A long, largely helical surface poses an awkward chemical problem: its leucines and isoleucines lie among charged and amide side chains, so a binder must cover the former without stranding the latter. The target here was an unnamed protein from Carnobacteriaceae, possibly a single domain, and the binder a 94-residue minibinder with two helices. All structures and binding effects below were inferred by computation, not observed.

Target sequence: MDEFKKIILAGIGGASVTYEKMEDTLNKLVVKGRLTVDQGKLLSQELVRKKKEKNSEEELSREDVQELLMAMNVAQRKDIEELEKKVDQLNETIDKLINK

Starting binder: SPIDYAGLTPGDRKALLARLKKILAANQKEDFELFEIQAAFFRFLKEILAEDEDDKDRRFIRRQMRKAADSLADLNRLRRRLADAERRIEELSQ

Modelled complex:
């Protein structure tokens, strides 16, 4: 239980994650089909707004934030499922090499 | 099986093991880095929403946190499985 909080804090935490790295990842998620182009655009715009501090630009609506939060969980789940398939294939190949 | 692993030449077996090592290394670095940044986006959005004190938003956030916790547990399990695969590949390469 507390491991989740530790990893989230470490992953969100300070200097190891830059806005540039986060924008690069948005592009990857859109290319992989995990986010729609519109969802990636909304997240990118909000990142720029927060990076430059609040100014006169419009903020995301509550509904948009809810929708993006769900989309990010879905994207993460899909990436985990894809990774699990790769791990399964890797282990299956290893098993055949050992058992033969 | 379309691949006869017992019939591989020593050179073919070595090439296959090297390819498995590259797949393992790529999966560990790229995918775990991606998950850490996705978690940063999740926290970013959660903090925006949590500024509201509405009970509906609190319940929504709790549901999303549970989904994120389940995904993290699966990710940690996958990290252990990849570590085991690394050890097994190294043994075959020795």
């Amino acid at each position: 239980m507390d491991e989740f909080k530790k990893i989230i804090l470490a992953g969100i935490g300070g200097a190891s994650v830059t806005y540039e790295k986060m924008e690069d990842t948005l592009n990857k998620l859109v290319v992989k089909g995990r986010l729609t182009v519109d969802q990636g655009k909304l997240l990118s715009q909000e990142l720029v707004r927060k990076k430059k501090e609040k100014n006169s630009e419009e903020e995301l609506s509550r509904e948009d934030v809810q929708e993006l939060l769900m989309a990010m969980n879905v994207a993460q789940r899909k990436d985990i499922e894809e990774l699990e398939k790769k791990v399964d294939q890797l282990n299956e190949t290893i098993d055949k090499l050992i058992n033969k | 099986s379309p691949i006869d692993y017992a019939g591989l030449t020593p050179g073919d077996r070595k090439a296959l093991l090297a390819r498995l090592k590259k797949i393992l290394a790529a999966n560990q670095k790229e995918d775990f880095e991606l998950f850490e940044i996705q978690a940063a986006f999740f926290r970013f959005l959660k903090e925006i929403l949590a500024e509201d004190e509405d009970d509906k938003d609190r319940r929504f956030i709790r549901r999303q946190m549970r989904k994120a916790a389940d995904s993290l547990a699966d990710l940690n399990r996958l990290r252990r499985r990849l570590a085991d695969a690394e050890r097994r590949i190294e043994e075959l390469s020795q």

Each trial modified the best design so far, called the reference. Substituted residues are the binder's, and their contact partners are the target's.

## Trial 1: Arg43 and Ala69

Arg43Lys/Ala69Leu changed one residue in each helix, neither in steady contact with the target. The pair was disfavored by the calculation. The variant could not be placed reliably, and the contacts offer no explanation.

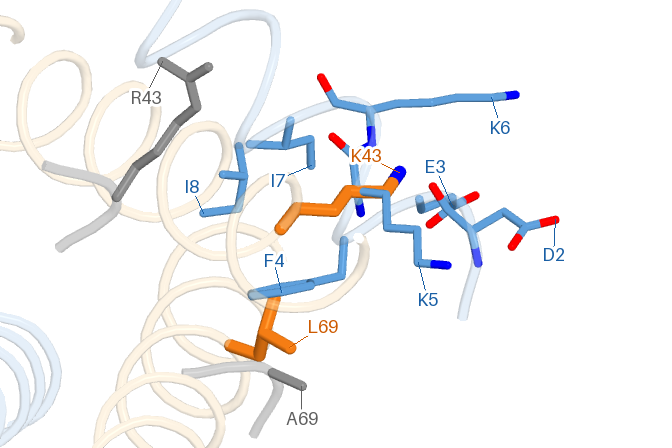
Arg43Lys/Ala69Leu on the earlier pose, with old side chains gray, new ones orange and target residues Asp2 to Ile8 blue. The close-ups each come from a single predicted structure, whose polar contacts are dashed; some don't hold up in repeat predictions, and the text doesn't count them.

## Trial 2: Gln38 and Gln64

In Gln38Asp/Gln64Arg, the first glutamine had rested on target Leu29, while the second lay against Leu69 and Met70 and hydrogen-bonded to Asn73. Predicted binding was far weaker. No dependable arrangement emerged, perhaps because charges suit these partly nonpolar surroundings poorly.

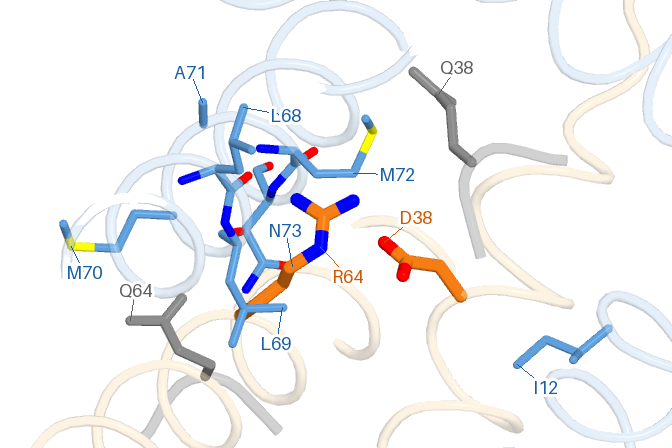
Gln38Asp/Gln64Arg on the earlier pose, with target Ile12 and Leu68 to Asn73.

## Trial 3: Leu34 and Leu49

Leu34Ala/Leu49Ile altered helix 1, where Leu34 grazed target Leu29 and Lys32, and Leu49 met Arg62, Val65 and Gln66. The variant was inferior by the score. Ala34 remained marginal and Ile49 kept only Val65, suggesting that the β-branched isomer fitted less well.

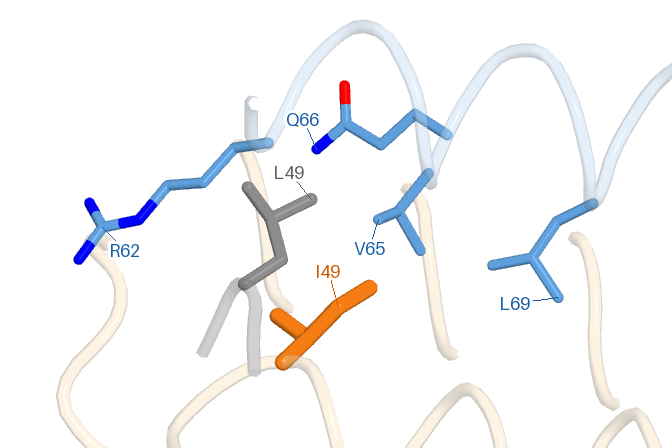
Leu49Ile beside target Arg62, Val65, Gln66 and Leu69.

## Trial 4: Ser71 and Ala85

Ser71Arg/Ala85Val enlarged two helix 2 residues, a serine hydrogen-bonded to target Arg77 and an alanine against Leu90. The calculation strongly disfavored it. Its placement was uncertain; repulsion from Arg77 is plausible, as is crowding by the valine.

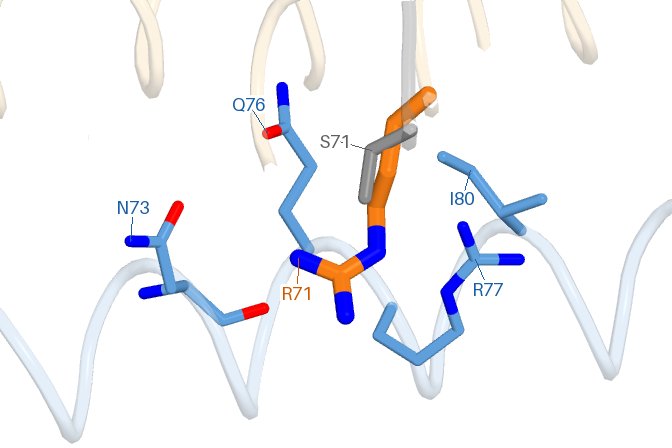
Ser71Arg on the earlier pose, near target Asn73, Gln76, Arg77 and Ile80.

## Trial 5: Phe60 and Gln64

Phe60Glu/Gln64Glu replaced a ring lying on target Gln66 and Met70, along with the amide bonded to Asn73. This was predicted to weaken binding greatly. No convincing complex formed, possibly because burying two carboxylates near Leu69 and Met70 costs too much hydration.

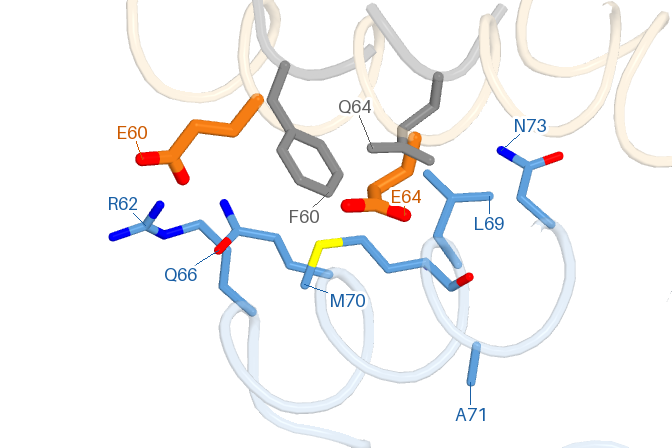
Phe60Glu/Gln64Glu on the earlier pose, facing target Gln66, Leu69, Met70 and Asn73.

## Trial 6: Tyr5 and Ser71

Tyr5Ser/Ser71Asp removed a loop ring from target Thr93, Lys96 and Leu97 and changed the partner of Arg77. Predicted binding was essentially unchanged. Ser5 made no lasting contact, while Asp71 formed a salt bridge with Arg77 and touched Gln76 and Ile80. A gain may have offset a loss.

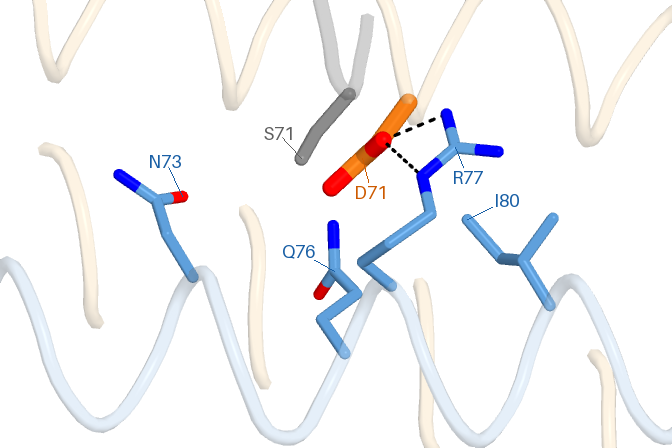
Ser71Asp among target Asn73, Gln76, Arg77 and Ile80.

## Trial 7: Phe41 and Ser71

Phe41Ala/Ser71Asn took a helix 1 ring away from target Met22, Leu26, Leu43 and Met72 and lengthened the residue bonded to Arg77. The calculation strongly favored the pair, which became the reference.

The binder shifted, leaving Ala41 only just reaching Met1 and Gln76. Asn71 hydrogen-bonded to Asn73 and Arg77 and leaned on Ile80, while binder Glu30 gained target Leu83 and Lys86. The new seating may explain the gain, but neither substitution was tested alone.

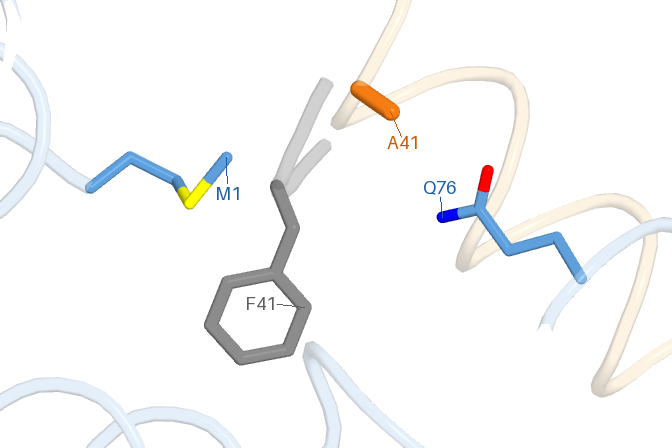
Phe41Ala near target Met1 and Gln76, with the old binder overlaid on the new pose.

## Trial 8: Asp54 and Ile89

Asp54Leu/Ile89Tyr changed a loop aspartate paired with target Arg62 and a helix 2 isoleucine resting on Ile94. The result was far inferior by the score. The binder moved, Leu54 had no steady partner, and Tyr89 merely brushed Ile94. Loosening both ends of helix 2 probably contributed.

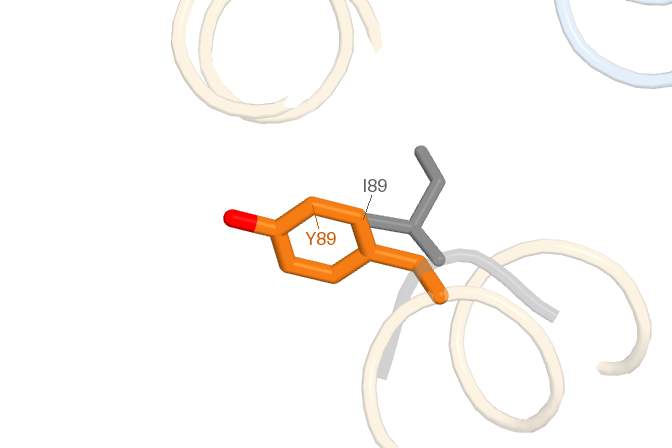
Ile89Tyr, with the old binder on the new pose and no target residue near enough to draw.

## Trial 9: Tyr5 and Leu92

Before Tyr5Leu/Leu92Trp, the tyrosine covered target Lys96 and Leu97, and the leucine Leu97 and Ile98. The calculation showed no real preference. Leu5 disengaged and Trp92 retained Ile98, suggesting some tolerance at this edge.

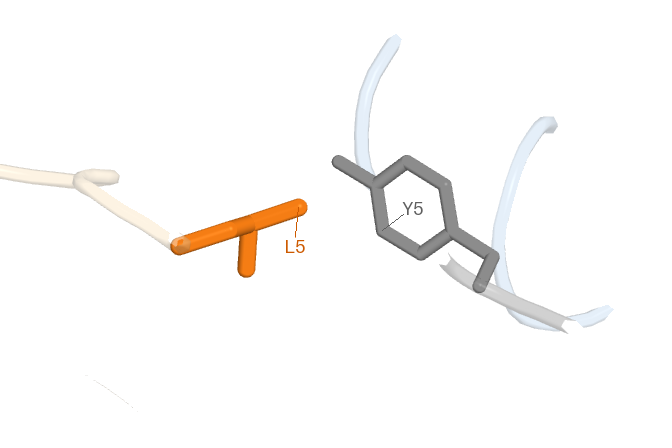
Tyr5Leu, with the old binder on the new pose and no target residue within drawing range.

## Trial 10: Ile61 and Arg81

Ile61Asn/Arg81His replaced an isoleucine skimming target Ile12 and Leu69 and an arginine that lay on Val87 and bridged to Glu84 and Asp88. Predicted binding was weaker. Asn61 hydrogen-bonded to Gln66, but His81 lost both bridges and scarcely reached Val87. Reduced nonpolar contact at either position could be responsible.

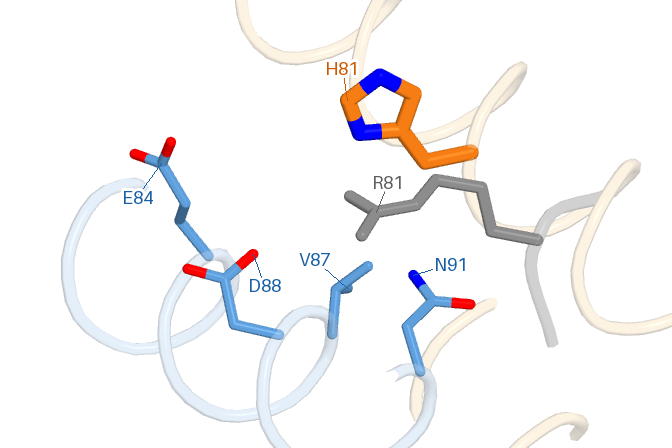
Arg81His opposite target Glu84, Val87, Asp88 and Asn91.

## Trial 11: Asp52 and Phe60

Asp52Asn/Phe60Ser altered a loop residue lightly touching target Leu9 and Ile12, and the ring covering Gln66, Leu69 and Met70. The calculation disfavored this variant. In a shifted pose, Asn52 grazed Arg62 and Ser60 held nothing steadily, probably being too small and polar to cover that patch.

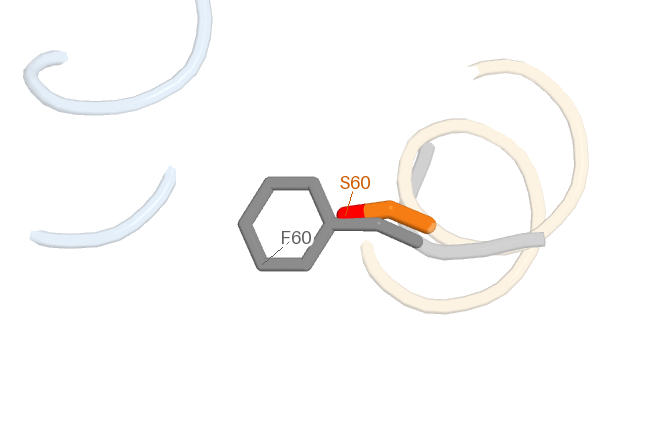
Phe60Ser, with the old binder on the new pose and no target residue close enough to show.

## Trial 12: Asn27 and Arg88

In Asn27Ser/Arg88His, the asparagine had met target Leu83, while the arginine hydrogen-bonded to Asn91, lay along Ile94 and paired with Asp95. The substitutions were predicted to weaken binding. The binder shifted, Ser27 hardly reached Leu83, and His88 touched Ile94 and Ile98 without the polar links. Binder Leu34 also left Leu83, so poorer coverage there may have mattered.

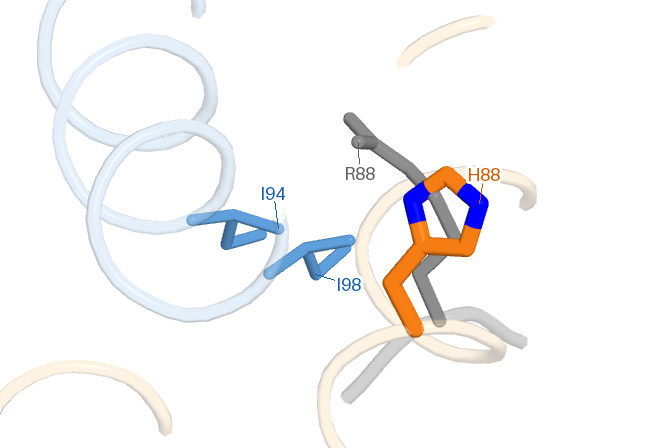
Arg88His beside target Ile94 and Ile98, with the old binder on the new pose.

## Trial 13: Glu47 and Arg81

Glu47Asp/Arg81Val changed two salt-bridging residues, the first paired with target Lys5 and the second with Glu84 and Asp88. The variant was about level by the score. The bridges disappeared, but Val81 stayed against Val87. Set beside the histidine variant, this suggests that packing mattered more than charge at position 81.

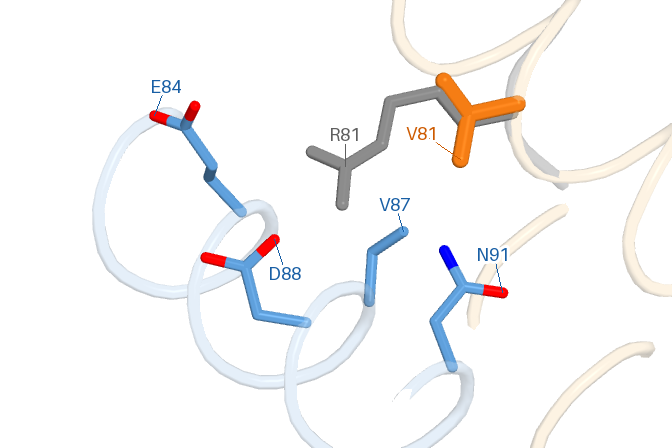
Arg81Val with target Glu84, Val87, Asp88 and Asn91.

## Trial 14: Leu8 and Asp57

Leu8Val/Asp57Leu modified a loop leucine at the fringe of target Leu97 and a helix 2 aspartate that touched Ile12 and paired with Arg62. Predicted binding was much weaker. No reliable pose was found; leucine may suit the neighborhood of Arg62 poorly, or valine may have disturbed the loop.

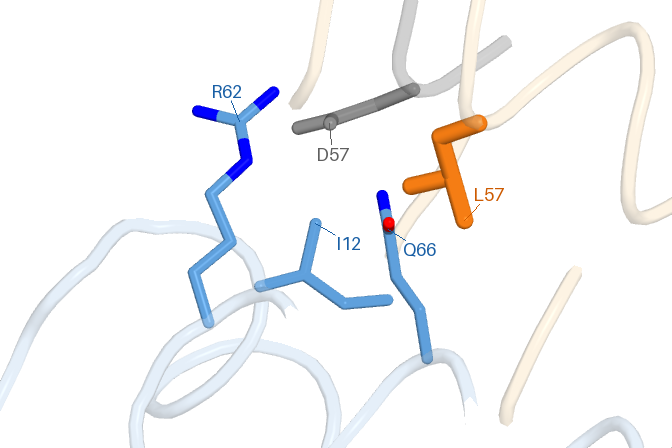
Asp57Leu on the earlier pose, near target Ile12, Arg62 and Gln66.

## Trial 15: Lys56 and Asp57

Lys56Glu/Asp57Gln changed the same partner of target Ile12 and Arg62, plus a neighbor without steady contacts. Predicted binding hardly moved. Glu56 stayed free, and Gln57 kept Ile12 without the salt bridge, so a neutral polar residue apparently sufficed.

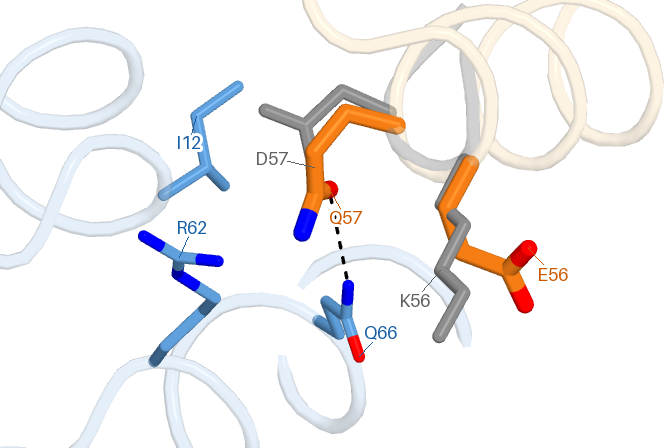
Lys56Glu/Asp57Gln with target Ile12, Arg62 and Gln66.

## Trial 16: Ile37 and Gln38

Ile37Phe/Gln38Tyr put two rings into helix 1, where Ile37 lay on the target's Arg34 to Thr36 loop and Gln38 hydrogen-bonded to Gln76. The pair was heavily disfavored by the calculation. Phe37 now met Met72 and Gln76, and Tyr38 engaged Asn73, Gln76, Arg77 and Ile80. These additions apparently did not repay lost contacts with the loop and Leu83.

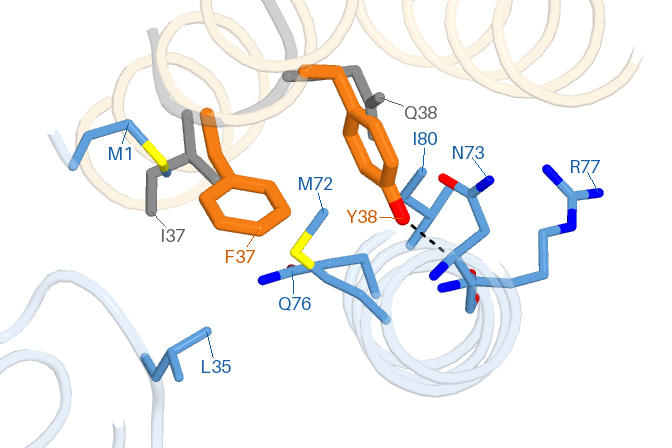
Ile37Phe/Gln38Tyr near target Leu35, Met72, Asn73 and Gln76, with the old binder on the new pose.

## Trial 17: Asp31 and Ala41

Asp31Glu/Ala41Phe lengthened a helix 1 acid resting on target Leu83 and restored the ring where alanine had skimmed Met1 and Gln76. This variant was superior by the score and became the reference.

Glu31 kept Leu83, while Phe41 settled on Leu69, Met72 and Asn73, mostly different partners from its original ones. Binder Gln64 regained Met70 and Asn73, although binder Asn71 lost its bond to Asn73. The ring probably filled space left by alanine, but Glu31 may share the credit.

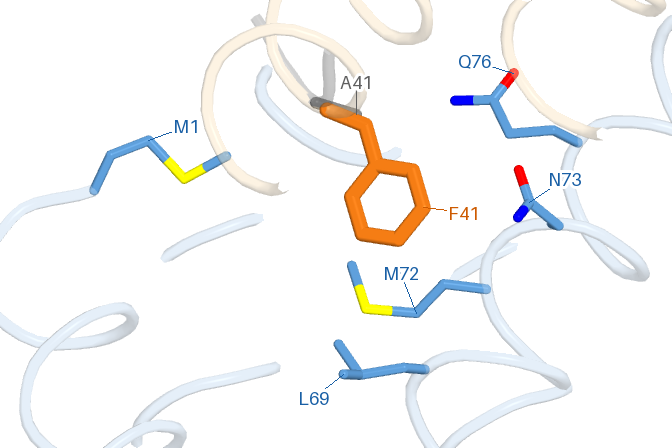
Ala41Phe among target Met1, Leu69, Met72, Asn73 and Gln76.

## Trial 18: Asn71 and Arg88

Asn71Ser/Arg88Glu shortened the residue touching target Arg77 and Ile80 and reversed the charge facing Asn91, Ile94 and Asp95. The calculation rated it about equal, and the reference stood. Ser71 still hydrogen-bonded to Arg77, and Glu88 lay on Ile94 and Ile98 despite the nearby Asp95. Neither Asn71 nor that salt bridge appeared essential here.

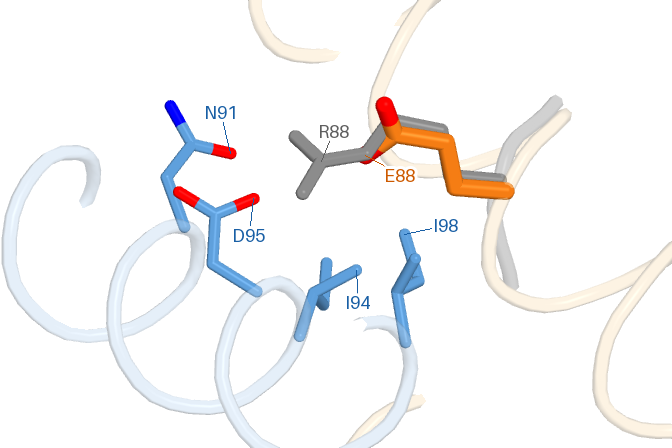
Arg88Glu beside target Asn91, Ile94, Asp95 and Ile98.

## What the predictions favor

The best design came from trial 17, with far stronger predicted binding than the start and a confidently modelled interface. Because Phe41 was removed and then restored, its net change was Asp31Glu/Ser71Asn.

Final binder: SPIDYAGLTPGDRKALLARLKKILAANQKEEFELFEIQAAFFRFLKEILAEDEDDKDRRFIRRQMRKAADNLADLNRLRRRLADAERRIEELSQ

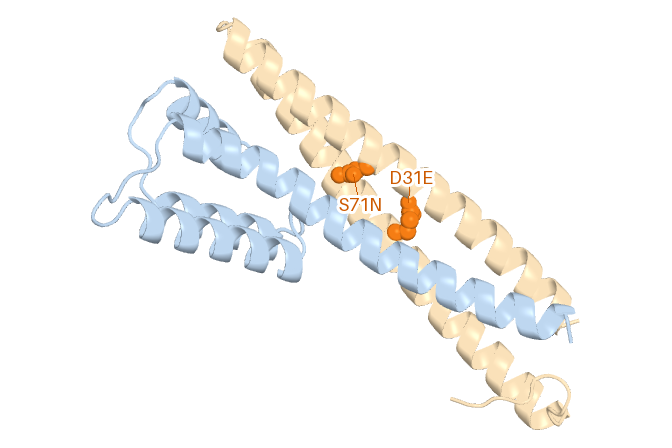
The final complex, with the target pale blue, the binder pale orange and the Asp31Glu/Ser71Asn side chains as orange spheres.

Since substitutions came in pairs, individual preferences remain inferences. At the center, the predictions favor large nonpolar side chains, binder Phe41 and Phe60, over target Leu69, Met70 and Met72. Beside them, they favor a neutral amide at binder position 64 for target Asn73 and a compact hydrogen-bond acceptor at 71 for Arg77.

Farther out, they favor keeping binder Ile37 on the target loop, positions 27, 31 and 34 around target Leu83, position 81 packed against Val87, and an aliphatic residue at 89 against Ile94. Salt bridges from binder positions 47, 57, 81 and 88 appeared negotiable.

The calculation disfavored variants with a charge at 64, arginine at 71, glutamate or serine at 60, leucine at 54 or 57, or rings at 37, 38 and 89. Overall, it favors continuous nonpolar coverage bordered by compatible polar groups over any particular ion pair.